The target is a DUF4189 domain-containing protein from an unclassified Rhodanobacter.

Target sequence: MNHCTVKAWSLLALLFLVSSPIKAQTHPCGAGPGPGEVQVGESPGGNGLAPTPMCNWTNGNQSQGPLRPPMHWTTQWGAIATDGAKGILGAVTNLAGKDLAQQSALAECQAKGGLQCKIQIAYDNECAAMVVGDNGFNANAAASVDKAIELAMKTCTANTANCHVYYSACSKPLLVQ

Starting minibinder: VLKFYDKDTGRLSREILEWIEKQLEKGRIKVAIDYLDREREAAYGPDEYMDYDQLRKELKRLQQ

Structure prediction before any mutation:
Amino acid sequence: MNHCTVKAWSLLALLFLVSSPIKAQTHPCGAGPGPGEVQVGESPGGNGLAPTPMCNWTNGNQSQGPLRPPMHWTTQWGAIATDGAKGILGAVTNLAGKDLAQQSALAECQAKGGLQCKIQIAYDNECAAMVVGDNGFNANAAASVDKAIELAMKTCTANTANCHVYYSACSKPLLVQ
Amino acid sequence: VLKFYDKDTGRLSREILEWIEKQLEKGRIKVAIDYLDREREAAYGPDEYMDYDQLRKELKRLQQ
Repeated sequence: MNHCTVKAWSLLALLFLVSSPIKAQTHPCGAGPGPGEVQVGESPGGNGLAPTPMCNWTNGNQSQGPLRPPMHWTTQWGAIATDGAKGILGAVTNLAGKDLAQQSALAECQAKGGLQCKIQIAYDNECAAMVVGDNGFNANAAASVDKAIELAMKTCTANTANCHVYYSACSKPLLVQ
Repeated sequence: VLKFYDKDTGRLSREILEWIEKQLEKGRIKVAIDYLDREREAAYGPDEYMDYDQLRKELKRLQQ
């Protein structure tokens, strides 16, 4: 008995494992396998240039391929408050809670001389934009500044003329150790 | 093709969006949300995190 026959049998066993019958567990896995995942292939390229890694869930007994430290993300809040009659804006970013962000935005609006400050938007792990036109203003949030501006401009131009971006900012999630 | 996600300004790949749509067609909106939650937490950077989180929030609105 030589080692070649043993190696061939081991390769055949691995091929059967690659063709798992549980295809509903196979899913795209962004930048690669995370905790509790194992990469089983790549899809063809999509809207982007590169193929997307494809993963299966592990049963908790499989070791990960590459050692990847855990990612720990913390939510960050922002808010925009305005006194529309006075044209005053208070805005904050990167705060740990919704209520804190709203109260801080109102306080900034008031400190600038706003008498009837109101919350326009509170947002988490997003970017926001406020757009102003001749007869109104509005704010939107989205995953990027460009998208937030696009949405806010679309709303503004549907309702009034001479729309322009007055404010934009992001409250991006914070990676913690 | 996802109708509620703007593919022209979104940064998620076609493969991800098609997989999500397949789950929605099968009535598995919770599976799709749980997938997005996990991919969000596994993101390498804040922009990737926000892309997954935006779609996750959109799907959560559909449960309402």

All structures and binding effects here are predicted by computer, and none has been measured in a lab.

The first mutant is Asp51Ala, in the binder's third helix, where the aspartate only grazes target Ala143. Predicted binding is unchanged. The alanine has no lasting contact, and the binder settles a little differently, trading contacts with target His27 and Pro28 for bonds to Arg68 and Met71. The aspartate probably contributes little, and the starting design remains the parent sequence.

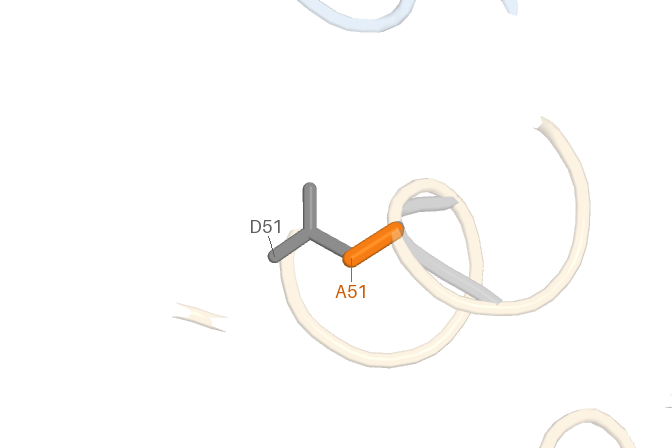
Asp51Ala, with no target residue close enough to draw; in the close-ups the old side chain is gray, the new one orange and target residues blue. Here and below, any dashes link polar atoms that lie close in one sampled model; some don't hold up in repeat predictions, and the text doesn't count them.

Next is Ile16Trp/Arg40Leu. Ile16, in the first helix, rests against target Pro28, while Arg40, in the second, brushes target Trp73. Computed binding goes down, so both are dropped. The new side chains keep the same partners, but the binder moves, losing Asp6's salt bridge to target Lys147 and Tyr35's hydrogen bond to the target backbone at Pro28. Either substitution could be responsible.

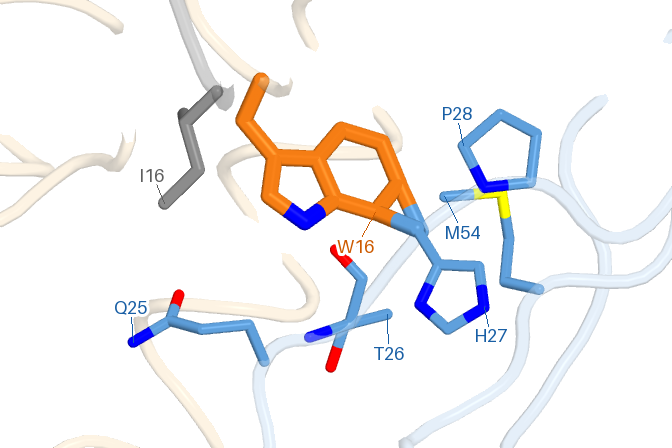
Ile16Trp beside target Thr26, His27 and Pro28.

Tyr44Glu changes the loop between the second and third helices, where the tyrosine lies against target Arg68 and Met71. Predicted binding is improved, and this becomes the parent sequence. The glutamate makes only glancing contact with target Arg68 and Trp73, while the binder's first helix moves from target His27 and Pro28 to the Pro33 to Pro35 stretch. An acid may suit the neighborhood of Arg68, but the gain could equally come from the new placement.

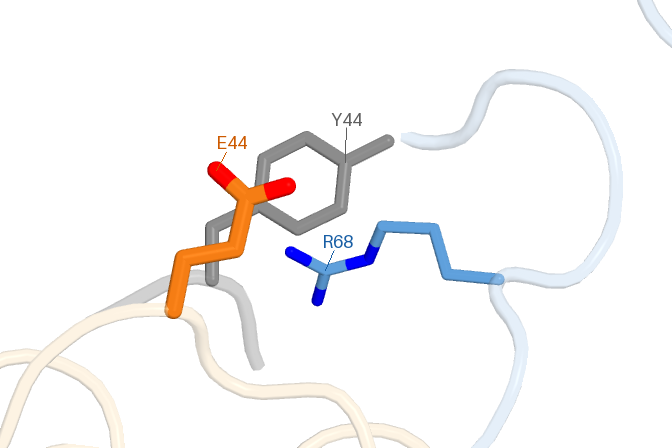
Tyr44Glu next to target Arg68.

In Ala42Tyr/Lys57Asp, the second-helix alanine touches target Arg68. The third-helix lysine forms salt bridges with target Asp124 and Glu126 and a hydrogen bond to the Asp124 backbone. The pair is predicted to diminish binding sharply and is discarded. Tyr42 spreads across target Arg68, Pro69 and Pro70, but Asp57 has no stable partner. Putting an acid beside an acidic patch is the likelier cause, though the tyrosine is not tested alone.

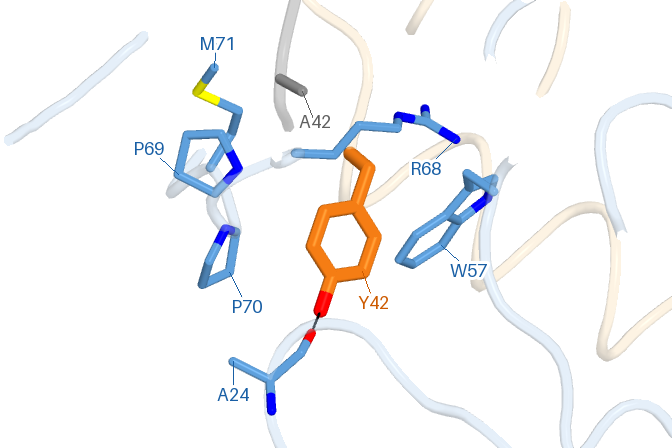
Ala42Tyr with target Arg68, Pro69, Pro70 and Met71.

Ile16Tyr replaces an isoleucine that now sits against target Pro35. The substitution is predicted to be harmless but no help, and the parent sequence stays. The tyrosine keeps the proline contact and also reaches target Gln64, hydrogen bonding to its backbone. Gln64 may be too exposed for that bond to be worth much, since water can satisfy the same groups.

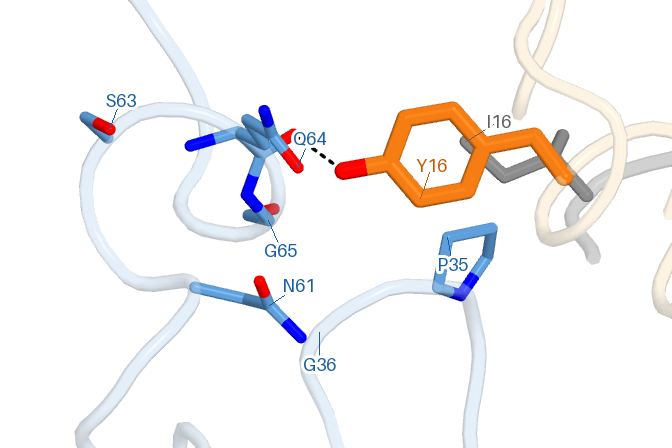
Ile16Tyr near target Pro35 and Gln64.

Asp51Met returns to the aspartate that skims target Ala143. Computed binding holds steady, so Asp51 stays. Methionine gets no better hold on Ala143. With acidic, small and long nonpolar side chains all faring alike, this position seems to lie outside the working interface.

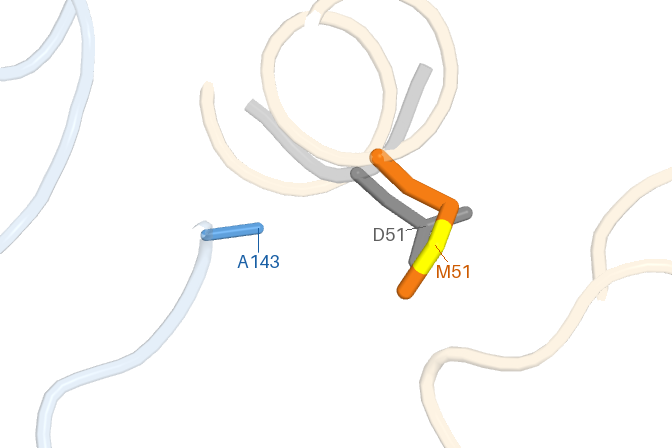
Asp51Met beside target Ala143.

Glu48Asp shortens a third-helix side chain that forms a salt bridge with target Arg68. This is expected to hurt binding and is not kept. The aspartate has the same charge but finds no regular partner, presumably because it is one methylene too short to reach the arginine. Even a conservative swap can break a salt bridge.

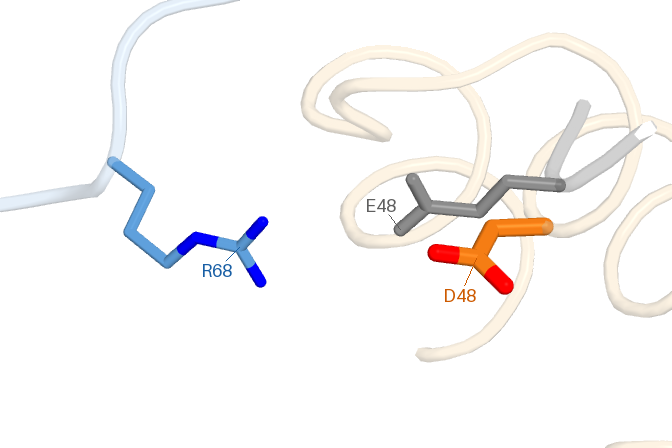
Glu48Asp and target Arg68.

Ile16Val/Glu39Arg trims the isoleucine on target Pro35 and reverses the charge of a second-helix glutamate that pairs with target Arg68. Computed binding goes up, and both substitutions join the parent sequence. Val16 still meets Pro35, while Arg39 lies against target Trp57. The binder repositions, giving up contacts at target Pro33, Arg68 and Met71, and bringing Glu15 onto Pro35 and Tyr35 onto Gly34 and Pro35. Arginine can stack well on an aromatic ring, which may help, but the credit cannot be divided between the substitutions.

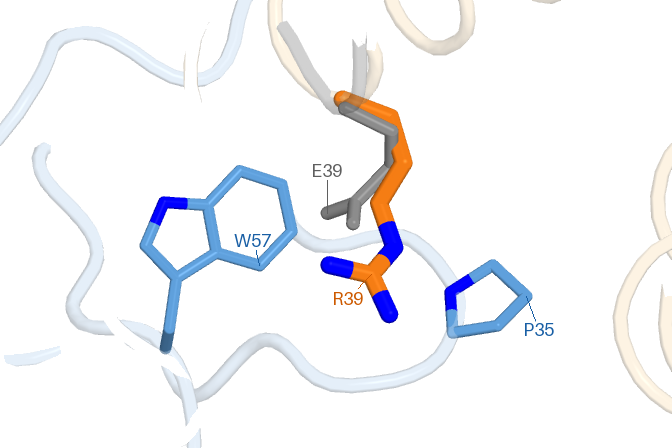
Glu39Arg with target Pro35 and Trp57.

Then comes Glu15Phe/Tyr35His. Glu15, in the first helix, leans on target Pro35. Tyr35, in the second, covers target Gly34, Pro35, Glu37 and Trp57 and hydrogen bonds to the Pro35 backbone. Predicted binding is greatly reduced, and the mutant is set aside. Phe15 hardly meets the proline, and His35 keeps the tyrosine's neighbors but not its hydrogen bond. Binder Arg38 also loses its bond to the target backbone at Gly32. The hold on this glycine-rich loop appears to loosen, through either substitution or both.

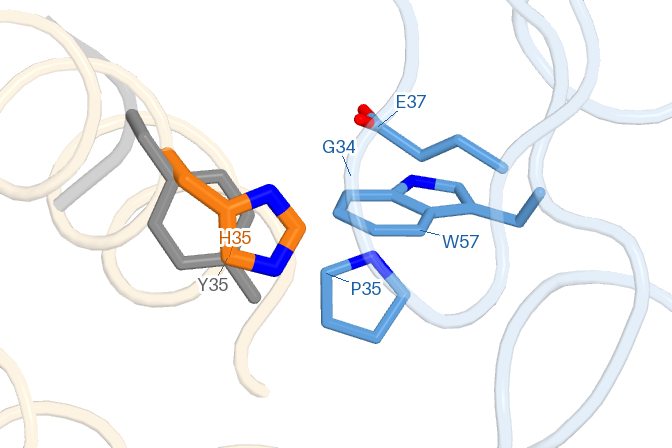
Tyr35His among target Gly34, Pro35, Glu37 and Trp57.

Tyr49Arg alters a third-helix residue nestled against target Trp73, Asn125 and Pro173. It is predicted to be very harmful to binding, so the tyrosine stays. Arginine still reaches Trp73 and Pro173 but not Asn125, and the binder is displaced, losing contacts at target Gly32, Trp57 and Lys147. A flexible, charged chain is probably a poor replacement for a flat ring on this largely nonpolar surface.

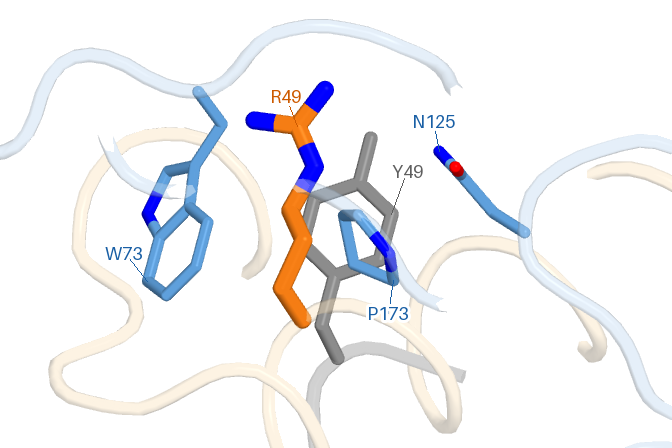
Tyr49Arg with target Trp73, Asn125 and Pro173.

Tyr49Phe removes only the hydroxyl from that same ring between target Trp73, Asn125 and Pro173. There is no real change in predicted binding, and the parent sequence is retained. Phenylalanine preserves all of those contacts, and binder Ala43 also picks up Trp73. This suggests that the ring does the work and the hydroxyl is dispensable.

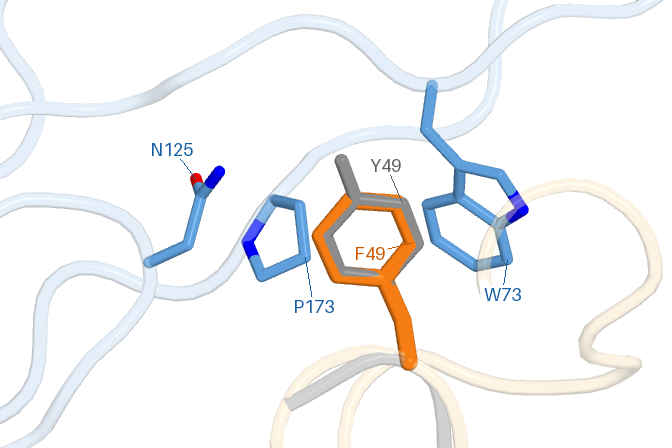
Tyr49Phe with target Trp73, Asn125 and Pro173.

Arg38Ile is in the second helix. The arginine lies along target Cys29, Glu37 and Trp57, with a salt bridge to Glu37 and a hydrogen bond to the Gly32 backbone. Computed binding goes down steeply, and Arg38 is kept. Isoleucine touches target His27 and Trp57 but can make neither polar interaction, and binder Tyr35 comes off Trp57. The site seems to need both the arginine's length and its charged, hydrogen-bonding tip.

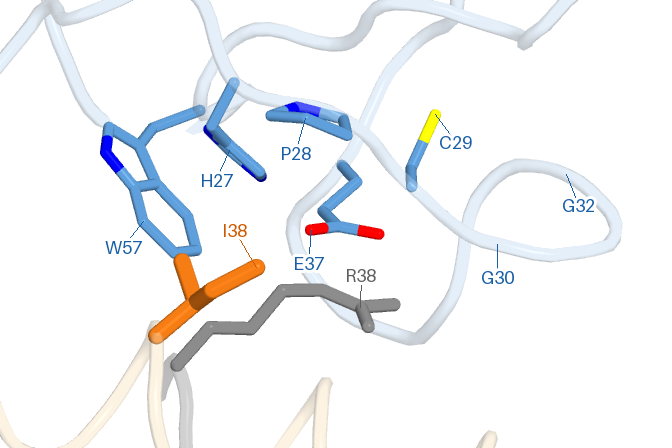
Arg38Ile near target His27, Cys29, Gly32, Glu37 and Trp57.

Tyr49Ala takes away the whole ring that contacts target Trp73, Asn125 and Pro173. Predicted binding is reduced, and the substitution is dropped. Alanine stays near Trp73 and Pro173 but loses Asn125. Binder Arg40 moves onto Trp73, while contacts at target Gly32, Pro35 and Ala143 disappear. Taken together, the variants suggest that an aromatic ring fits best here, and that a gap is less costly than a bulky positive charge.

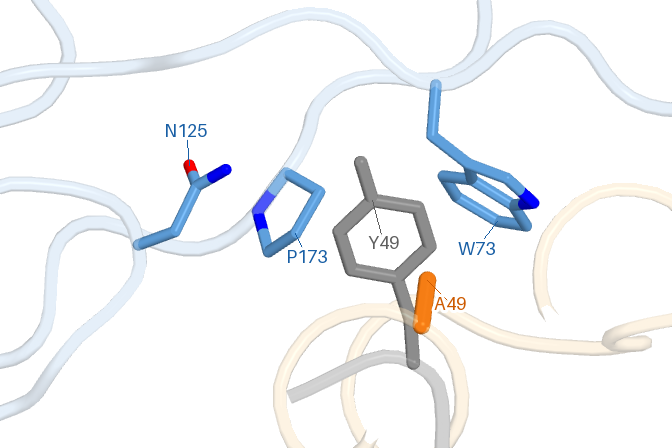
Tyr49Ala with target Trp73, Asn125 and Pro173.

Glu41Arg reverses a second-helix charge that has only passing contact with target Trp73. Computed binding stays about level, so the parent sequence is unaltered. The arginine merely brushes target Met71 and Trp73, with minor contact changes elsewhere. Tolerance of either charge suggests a position that mostly faces solvent.

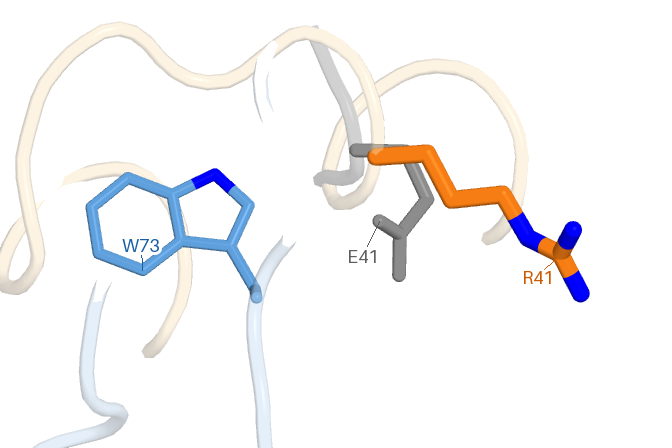
Glu41Arg beside target Trp73.

Thr9Asp is in the loop before the first helix, where the threonine hydrogen bonds to target Lys147. It is predicted to boost binding and enters the parent sequence. Asp9 hydrogen bonds to target Ser144 and lies against Lys147. Binder Asp6 exchanges its salt bridge to Lys147 for a hydrogen bond through its own backbone, and binder Lys7 now reaches target Leu151 and the Ala141 backbone. The short acid probably helps seat the whole loop on the target.

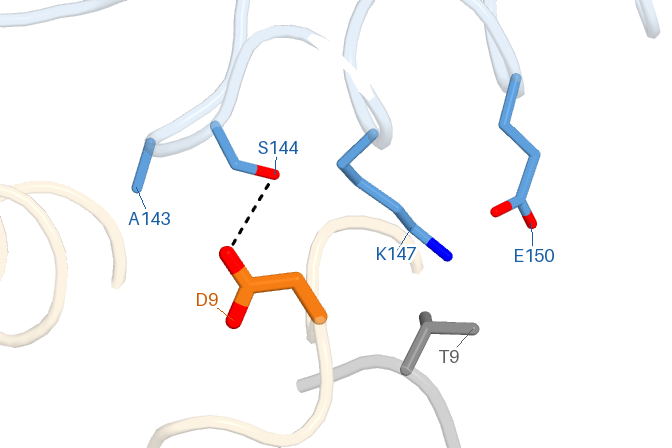
Thr9Asp with target Ala143, Ser144, Lys147 and Glu150.

Lys7Asp/Met50Glu introduces acids at separate sites. The loop residue Lys7 touches target Ala142 and Leu151 and bonds to the Ala141 backbone. Met50, in the third helix, fits among target Asn125, Glu126, Ala143, Lys172 and Pro173. The combination is expected to hurt binding badly and is rejected. Asp7 loses hold of the target, Glu50 retains only Pro173, and the loop's hydrogen bonds to target Ser144 and Lys147 go too. Burying an acid near Glu126 is probably costly, but the disrupted loop could matter just as much.

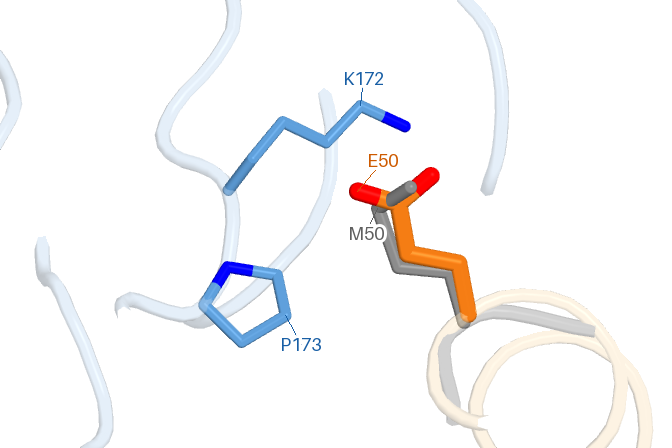
Met50Glu near target Lys172 and Pro173.

Asp9Glu/Arg39Met lengthens the loop acid that contacts target Ser144 and Lys147, and removes the charge from the residue on target Trp57. Predicted binding falls a long way, so neither is adopted. Met39 still lies on Trp57, but Glu9 has no persistent contact, and binder Asp6 and Lys7 lose interactions with target Lys147, Ala141 and Leu151. Those losses point toward glutamate being too long for the loop's fit, although a cost from losing Arg39 cannot be excluded.

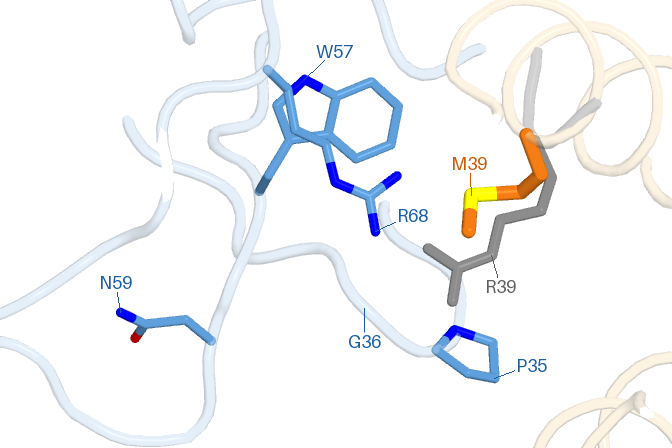
Arg39Met with target Pro35, Trp57 and Asn59.

Pro46Ala changes the start of the third helix, where the proline is tucked against target Trp73, Lys172 and Pro173. The substitution is predicted to diminish binding severely, and the proline stays. Alanine only skims target Met71 and Trp73. The binder shifts so that Arg61 reaches target Glu126 and Ala141, while Asp6 and Lys7 lose their contacts. Proline likely supplies both a nonpolar ring that fits the site and a rigid start to the helix.

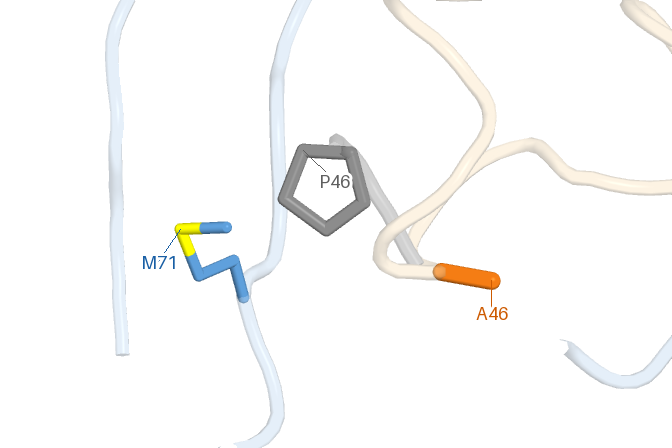
Pro46Ala near target Met71.

The best design overall carries Thr9Asp/Ile16Val/Glu39Arg/Tyr44Glu. Its predicted binding is much improved over the start, and its interface is modelled with confidence.

Final sequence: VLKFYDKDDGRLSREVLEWIEKQLEKGRIKVAIDYLDRRREAAEGPDEYMDYDQLRKELKRLQQ

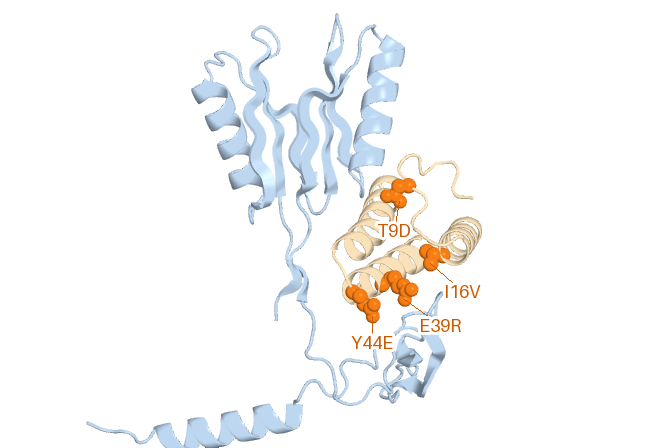
The final complex, with the target pale blue, the binder pale orange and the side chains that differ from the start as orange spheres.

Against this target, the predictions favor a third helix that covers the surface around target Trp73, Asn125 and Pro173, with proline at binder position 46 and tyrosine or phenylalanine at 49. They also support keeping Met50 on that surface and Lys57 facing target Asp124 and Glu126, though each was only changed as part of a pair. On the second helix, they favor Arg38 against target Glu37 and the neighboring backbone and, less certainly, Tyr35 and Arg39 by target Pro35 and Trp57. In the first loop, they favor a short acid at 9, near target Ser144 and Lys147, with Lys7 alongside. Glutamate is preferred to tyrosine at 44, while positions 41 and 51 look tolerant.

The predictions argue against removing the rings at 46 and 49, making 38 nonpolar, or shortening Glu48 where it has to reach target Arg68. Acids at 7, 50 and 57 and a longer acid at 9 are also best avoided, although that evidence comes from paired substitutions.